# A nanobody against a CinA C-terminal domain-containing protein

The target, a CinA C-terminal domain-containing protein from a Flavobacteriales bacterium: MLILSNILNICLNNKKTISVAESCTSGNIASCLSLLPNSSLIFKGGIIAYQNSIKTNHLDIPLELIQQYTEVCPQVARLMAENILIKFNSDFSISTTGYAGPSGGNDLDPVGTIYIAVANKLRSYVQRFVFEGNRQNIIEQATQMALDLLYQEIKKDK

The starting nanobody, numbered sequentially rather than by an antibody scheme: EVQLVESGGGLVQPGGSLRLSCAASGFTLRYYTMAWFRQAPGKEREGVSGIRPYNDYIYYADSVKGRFTISSDNAKNTVYLQMNSLRPEDTAVYYCARDDPVNVDFGNEEMYEYWGKGTLVTVSS

Predicted complex (target, then binder):
């Protein structure tokens, strides 16, 4: 709640907007960003890209990239954030893709692996996390971490 | 094997225009972050503009916004910087650079592994 208020207030004061592209977090980041009154002044919306066809058709993620690395990789997460930023003409964006479990994952990226990307018009960063717990715990941790990373990037902005 | 060759620099009067080219070889341009940096005499190298050709994710420094346009031509494997309304403070050696990493920070020269040798732009009467 405090972090959401802080994000809202900084974006209102600086006239900045946010968009999201979510896979494994299933719209939970969008739900948080739209929670407080006046959120429509700063939150533009987003895409829940829960299937690869949504990533390719609506977020312009190259199919060959997904075939090469899977959809759970830093390259896809980064393009999800960059492409939603561009499509929605927002000042900041955040994206998530990962394996919330209980099934999925691979030798390189076990269950609990979530790639989270934040972008603005100057830079785009991806970070890899391996969260523990059941499916719900992993989704909740990823949602909170995404908000933390977004807030840190908004604070850096001149 | 990776090479970046800048061209198009020269002497121009204030208010004039120049078009810089960065011919790339040894890699396919569209998947990389490409940038122009410049260094004026006695100053630190600074970011001017950047592009990711795949999605046209583009950056301009505030000092050049509205006057400079970055673009790419995949068929020629070349990045361009169209410089209009040139001012004496635009005088510098202009460098082309390429970044491989997943993360992008257009103006941070430490992100770029490959650099051209530069082309001199002089804006003077």
């Amino acid at each position: 709640m405090l972090i959401l208020s802080n994000i809202l207030n900084i974006c209102l004061n600086n006239k900045k907007t946010i968009s999201v592209a979510e896979s494994c977090t299933s719209g939970n980041i969008a739900s948080c960003l739209s929670l407080l009154p006046n959120s429509s002044l700063i939150f533009k919306g987003g895409i829940i890209a829960y299937q690869n066809s949504i990533k390719t058709n609506h977020l312009d993620i190259p199919l060959e990239l997904i075939q090469q690395y899977t959809e759970v990789c830093p390259q896809v997460a980064r393009l999800m954030a960059e492409n939603i930023l561009i499509k929605f003409n927002s000042d900041f964006s955040i994206s998530t893709t990962g394996y919330a479990g209980p099934s999925g994952g691979n030798d390189l990226d076990p269950v609990g692996t979530i790639y989270i990307a934040v972008a603005n018009k100057l830079r785009s960063y991806v970070q890899r996390f391996v969260f523990e717990g059941n499916r719900q715990n992993i989704i909740e941790q990823a949602t909170q971490m995404a908000l933390d990373l977004l807030y840190q990037e908004i604070k850096k902005d001149k | 094997e990776v090479q970046l060759v800048e061209s198009g620099g020269g002497l121009v009067q204030p208010g004039g225009s120049l078009r810089l080219s960065c011919a790339a070889s040894g890699f396919t341009l569209r998947y990389y972050t490409m940038a122009w940096f410049r260094q004026a005499p006695g100053k630190e190298r600074e970011g001017v503009s950047g592009i990711r050709p795949y999605n046209d994710y583009i950056y301009y420094a505030d000092s050049v916004k509205g006057r400079f346009t970055i673009s790419s031509d995949n068929a020629k494997n070349t990045v361009y910087l169209q410089m209009n309304s040139l001012r004496p403070e635009d005088t510098a050696v202009y460098y082309c650079a390429r970044d491989d990493p997943v993360n992008v920070d257009f103006g941070n020269e430490e992100m770029y592994e490959y650099w051209g040798k530069g082309t001199l732009v002089t804006v003077s009467s």

All structures and binding outcomes here are computer predictions, not measurements.

## The CDR1 and CDR2 tyrosines

Q: If we introduce Y31F/Y57R, should we expect the binder to improve?

A: No, expect a steep decline. In the starting design, Y31 in CDR1 only grazes target E64. Y57 in CDR2 rests against target E82, I86 and S124 and hydrogen-bonds to the backbone of N120 and R123. The variant has no reliable pose, and neither change can be blamed alone. The start remains the working design.

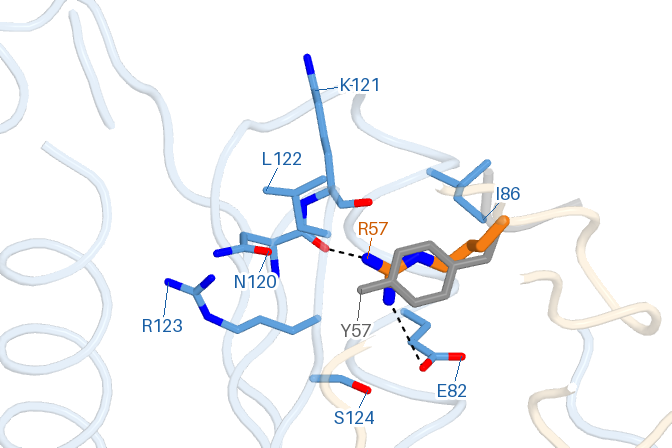
Y57R near target E82, I86 and N120 to S124, with the old side chain gray, the new one orange and target residues blue. Dashes in these pictures mark polar contacts in a single prediction; the discussion ignores those that don't recur across predictions.

Q: Should I expect Y54W/Y59R to boost binding?

A: No, predicted binding falls sharply. These CDR2 tyrosines cover nonpolar target residues, Y54 lying on P62 and L79, and Y59 on L122. Tryptophan may be too bulky, or arginine a poor partner for leucine, but the model cannot place the variant with confidence.

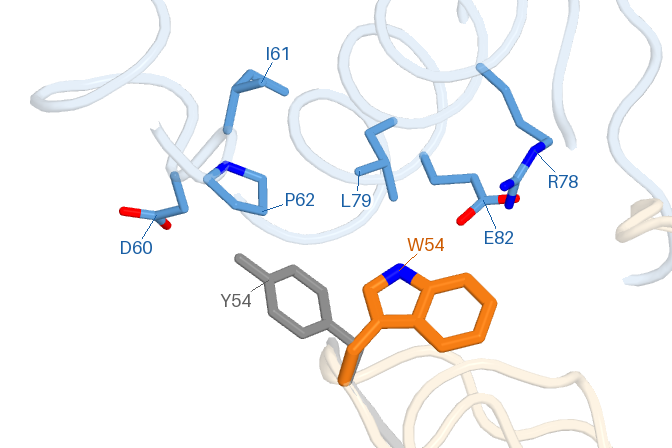
Y54W, laid onto the earlier design's pose, near target P62, R78, L79 and E82.

Q: True or false: the Y54M/Y59Q/V104D variant and the working design bind about equally?

A: False; the variant is predicted to bind far worse, and its pose is uncertain. Besides removing the same two rings, it alters CDR3 at V104, whose backbone pairs with that of target strand residue S124. Aspartate favors strand geometry less than valine does, which could add to the cost.

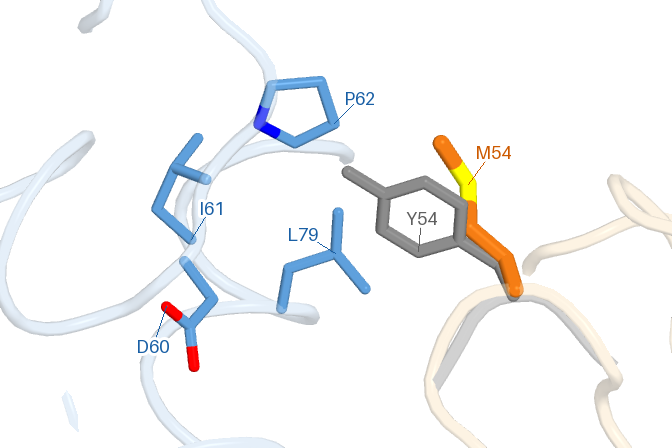
Y54M, laid onto the earlier design's pose, beside target D60, I61, P62 and L79.

Q: What is the net effect of Y54H/Y57F on binding?

A: A predicted loss, though milder than those above. Histidine offers a smaller, more polar ring to target P62 and L79. Phenylalanine lacks the hydroxyl with which Y57 can hydrogen-bond to the target backbone. Either might matter, but no dependable pose emerges.

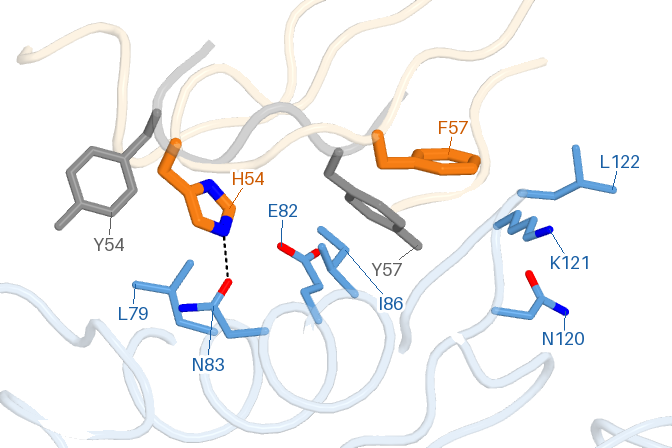
Y57F and Y54H with target L79, E82, N83, I86 and N120 to L122.

## The target's strand and neighboring helix

Q: If we introduce Y57F/F106M, should we expect an improvement?

A: No, expect a decline. F106 in CDR3 holds target L122 through both a backbone hydrogen bond and packing, and flexible methionine may fit less snugly. The pose is unresolved. Both variants containing Y57F fare worse, hinting that position 57 benefits from a hydrogen-bond donor, though neither isolates it.

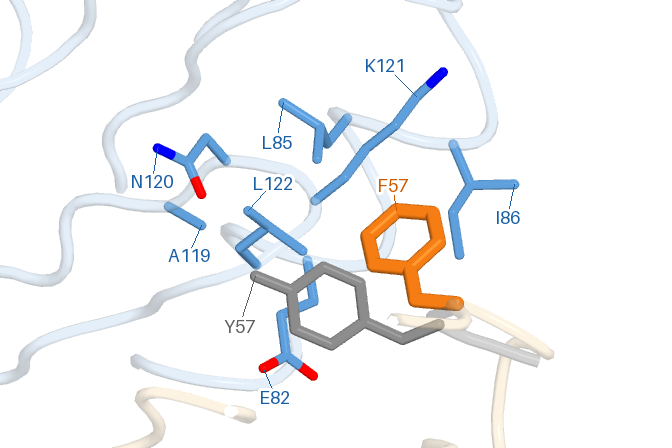
Y57F among target E82, L85, I86 and A119 to L122.

Q: Should I expect V104Y/D105Y to strengthen binding?

A: No, a large drop is predicted. The binder's V104 pairs with target S124, while its D105 lies against target R123, an opposite charge. Two large rings may crowd this stretch of strand, although there is no credible pose to confirm it.

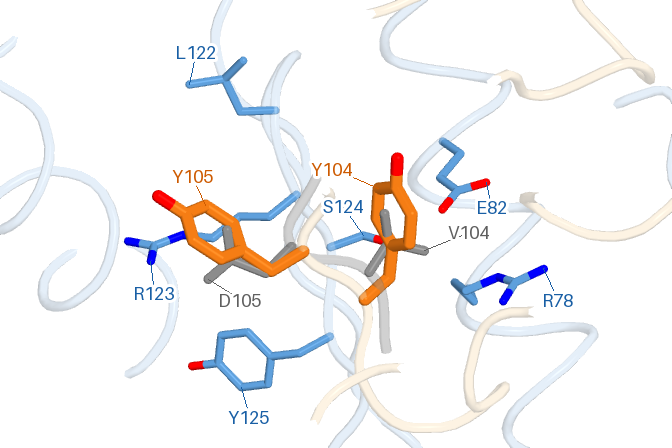
V104Y and D105Y beside target R78, E82 and L122 to Y125.

Q: Is it true that N55E/Y59V leaves binding about the same?

A: No; computed binding is much weaker, with no settled pose. N55 in CDR2 hydrogen-bonds to E82 and N83 on a target helix. Glutamate cannot ordinarily donate such bonds and would likely repel E82, while valine at 59 has less reach toward target L122. The working design is still the start.

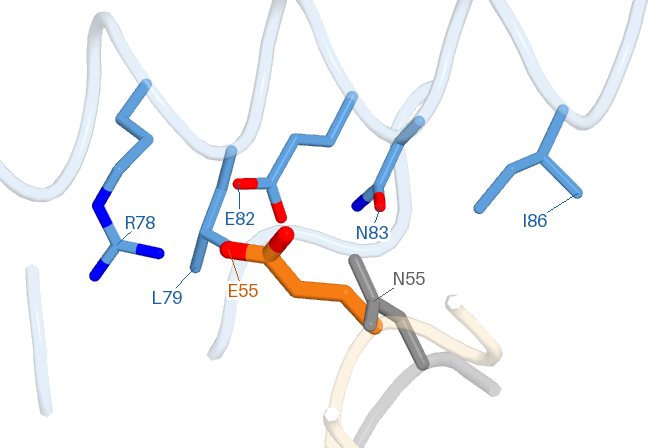
N55E, laid onto the earlier design's pose, facing target R78, L79, E82, N83 and I86.

## Around target P62, R78 and Y125

Q: What is the net effect when the working design takes on Y31F/P101G?

A: A predicted gain, and both changes are carried forward. Where the binder's Y31 only brushed target E64, F31 settles against P62, a good match for a nonpolar ring. P101 in CDR3 had no steady contact, but G101 makes a backbone hydrogen bond to target R78, plausibly because glycine frees the loop. The binder's R52 also gains packing with target E82, and its D105 with Y125. The credit cannot be divided between the changes.

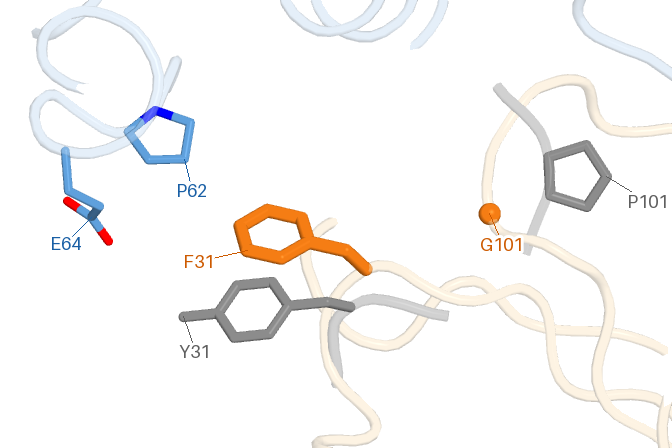
Y31F and P101G, with target P62 and E64.

Q: If we now introduce R52F/G101P, should we expect a better binder?

A: No, expect a severe decline. R52 in CDR2 sits close to the like charge of target R78, but forms a salt bridge with E82. Phenylalanine removes both the repulsion and the bridge, while restoring proline probably costs the bond from G101 to R78. No convincing pose is found.

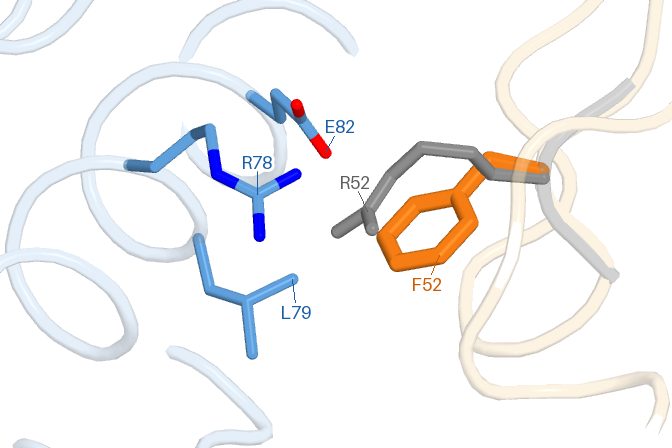
R52F, laid onto the earlier design's pose, near target R78, L79 and E82.

Q: Should I expect a boost from Y59K/N103D/D105S?

A: No, expect far weaker binding and an uncertain pose. In CDR3, N103 leans on target Y125 and hydrogen-bonds to the V126 backbone, and D105 contacts R123 and hydrogen-bonds to Y125. Aspartate lacks asparagine's donor group, serine shortens the reach of 105, and lysine removes the ring over target L122. Any of these could contribute.

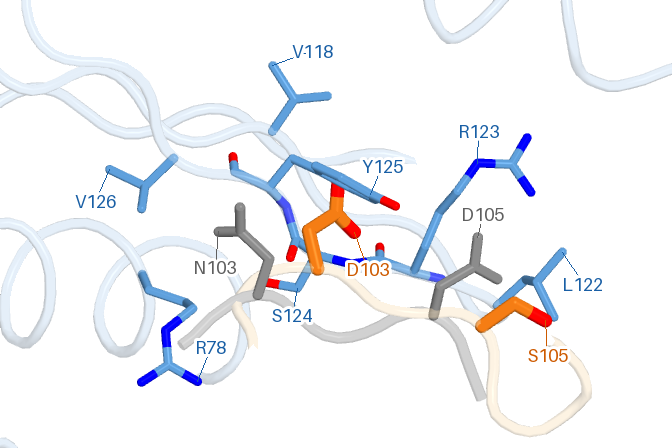
N103D and D105S, laid onto the earlier design's pose, with target R78, V118 and L122 to V126.

Q: True or false: the Y54E/F106N variant binds about as well as the working design?

A: False; it is modelled as binding much worse. The binder's Y54 covers target P62 and L79 and here also hydrogen-bonds to the D60 backbone, while F106 covers target L122. Polar replacements probably weaken that packing, but without a trustworthy pose it is unclear which loss matters.

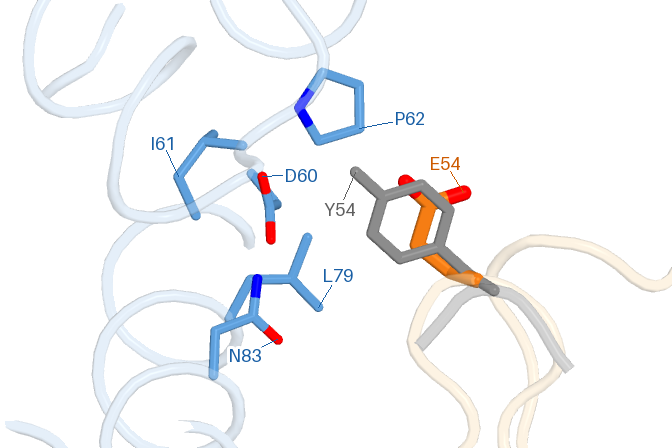
Y54E near target D60, I61, P62, L79 and N83.

Q: What does V102W/N103M/D105M do to binding overall?

A: It brings a heavy predicted loss. The binder's V102 bonds to target R78 through its backbone, so tryptophan adds bulk that this bond does not need. The methionines cannot replace the polar side-chain contacts available to N103 and D105 along the target strand. These reasons are tentative, since the variant finds no clear pose.

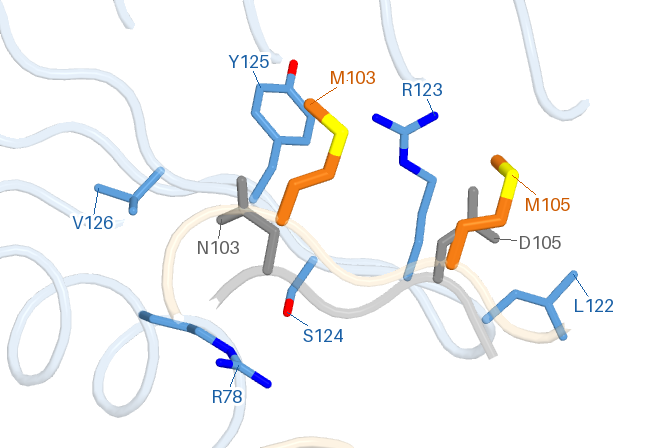
D105M and N103M alongside target R78 and L122 to Y125, with V126.

## Across the three binding loops

Q: If we introduce Y57R/V104G, should we expect the binder to improve?

A: Yes, improvement is expected, and both changes join the working design. Like the tyrosine, R57 lies against target E82 and I86 and bonds to the N120 backbone. It gives up the S124 and R123 contacts but adds a salt bridge to E82. G104 loses valine's packing on target S124 yet keeps the backbone pairing.

Target R78 gains a hydrogen bond from the binder's T33, packing from R52 and a salt bridge from D99. Meanwhile, R52 loses its packing on target E82, and D105 lets go of Y125. Y57R fared badly alongside Y31F earlier, so the glycines at 101 and 104 may give the binder the room or flexibility to use it.

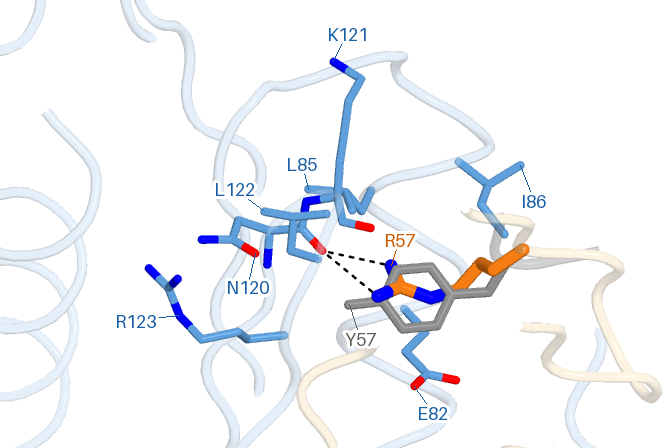
Y57R beside target E82, L85, I86 and N120 to R123.

Q: Should I expect R30G/G104I to boost binding?

A: No, expect a major decline, with no reliable pose. R30 in CDR1 forms a salt bridge with target E64, which glycine cannot make. Isoleucine puts a branched side chain back beside target S124. Valine was tolerated there before, so any crowding may reflect the extra size or the rearranged interface.

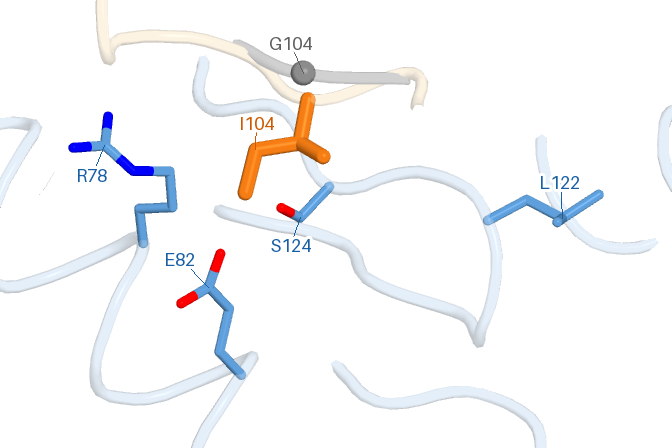
G104I near target R78, E82, L122 and S124.

Q: True or false: the Y54D/D56G/G107V variant and the working design bind about equally?

A: False; the variant is predicted to bind better and becomes the working design. The binder's D54 makes only glancing contact with target P62 and L79 and loses the tyrosine's bond to the D60 backbone. Positions 56 in CDR2 and 107 in CDR3 have no steady target contact before or after. The contacts do not explain the gain, but it shows that a ring at 54 is dispensable in this setting.

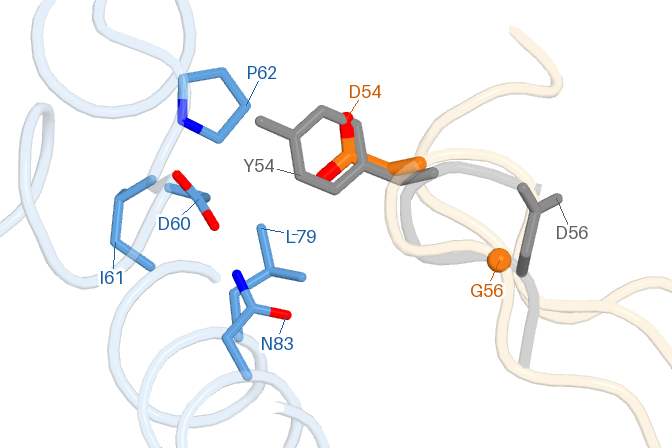
Y54D and D56G, with target D60, I61, P62, L79 and N83.

Q: What is the net effect of F31Y/N55W/F106Q?

A: A large predicted loss, so the working design stands. The binder's F31 now nestles against target P62, E64 and L65, where a hydroxyl may fit poorly. N55 bonds to target E82 and N83 and touches I86, a site tryptophan could overfill. Glutamine removes the F106 ring from target L122. The pose is too uncertain to separate these effects.

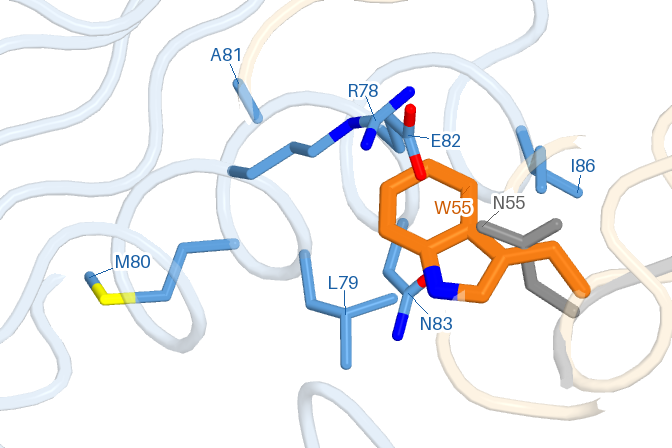
N55W, laid onto the earlier design's pose, against target R78 to N83 and I86.

## What this target wants from a binder

The best design carries Y31F/Y54D/D56G/Y57R/P101G/V104G/G107V. It has a confidently modelled interface and is predicted to bind far better than the start.

Its sequence: EVQLVESGGGLVQPGGSLRLSCAASGFTLRFYTMAWFRQAPGKEREGVSGIRPDNGRIYYADSVKGRFTISSDNAKNTVYLQMNSLRPEDTAVYYCARDDGVNGDFVNEEMYEYWGKGTLVTVSS

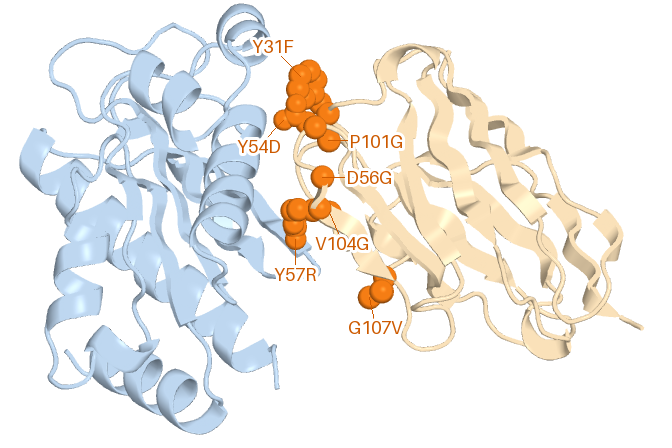
The whole final complex, with the target pale blue, the binder pale orange and side chains that differ from the start as orange spheres.

The predictions favor polar partners for the target's charged helix residues. Target E82 takes salt bridges from the binder's R52 and R57 and a hydrogen bond from N55. Target R78 is held by the binder's T33, D99 and G101 backbone, and target E64 pairs with R30.

Along the target's L122 to V126 stretch, they favor backbone pairing from binder positions 104 and 106, with asparagine at 103 and aspartate at 105. Glycines at 101 and 104 each arrive in an improved variant. Rings suit the nonpolar patches, with the binder's F31 on target P62 and L65, and its Y59 and F106 on target L122.

The predictions argue against bulky replacements at binder positions 102 to 105, an acidic or large residue at 55, and removing the arginines at 30 and 52 or the rings at 59 and 106. Every variant combines changes, so these preferences are inferences, and positions 54 and 57 show how much an outcome can depend on the accompanying changes.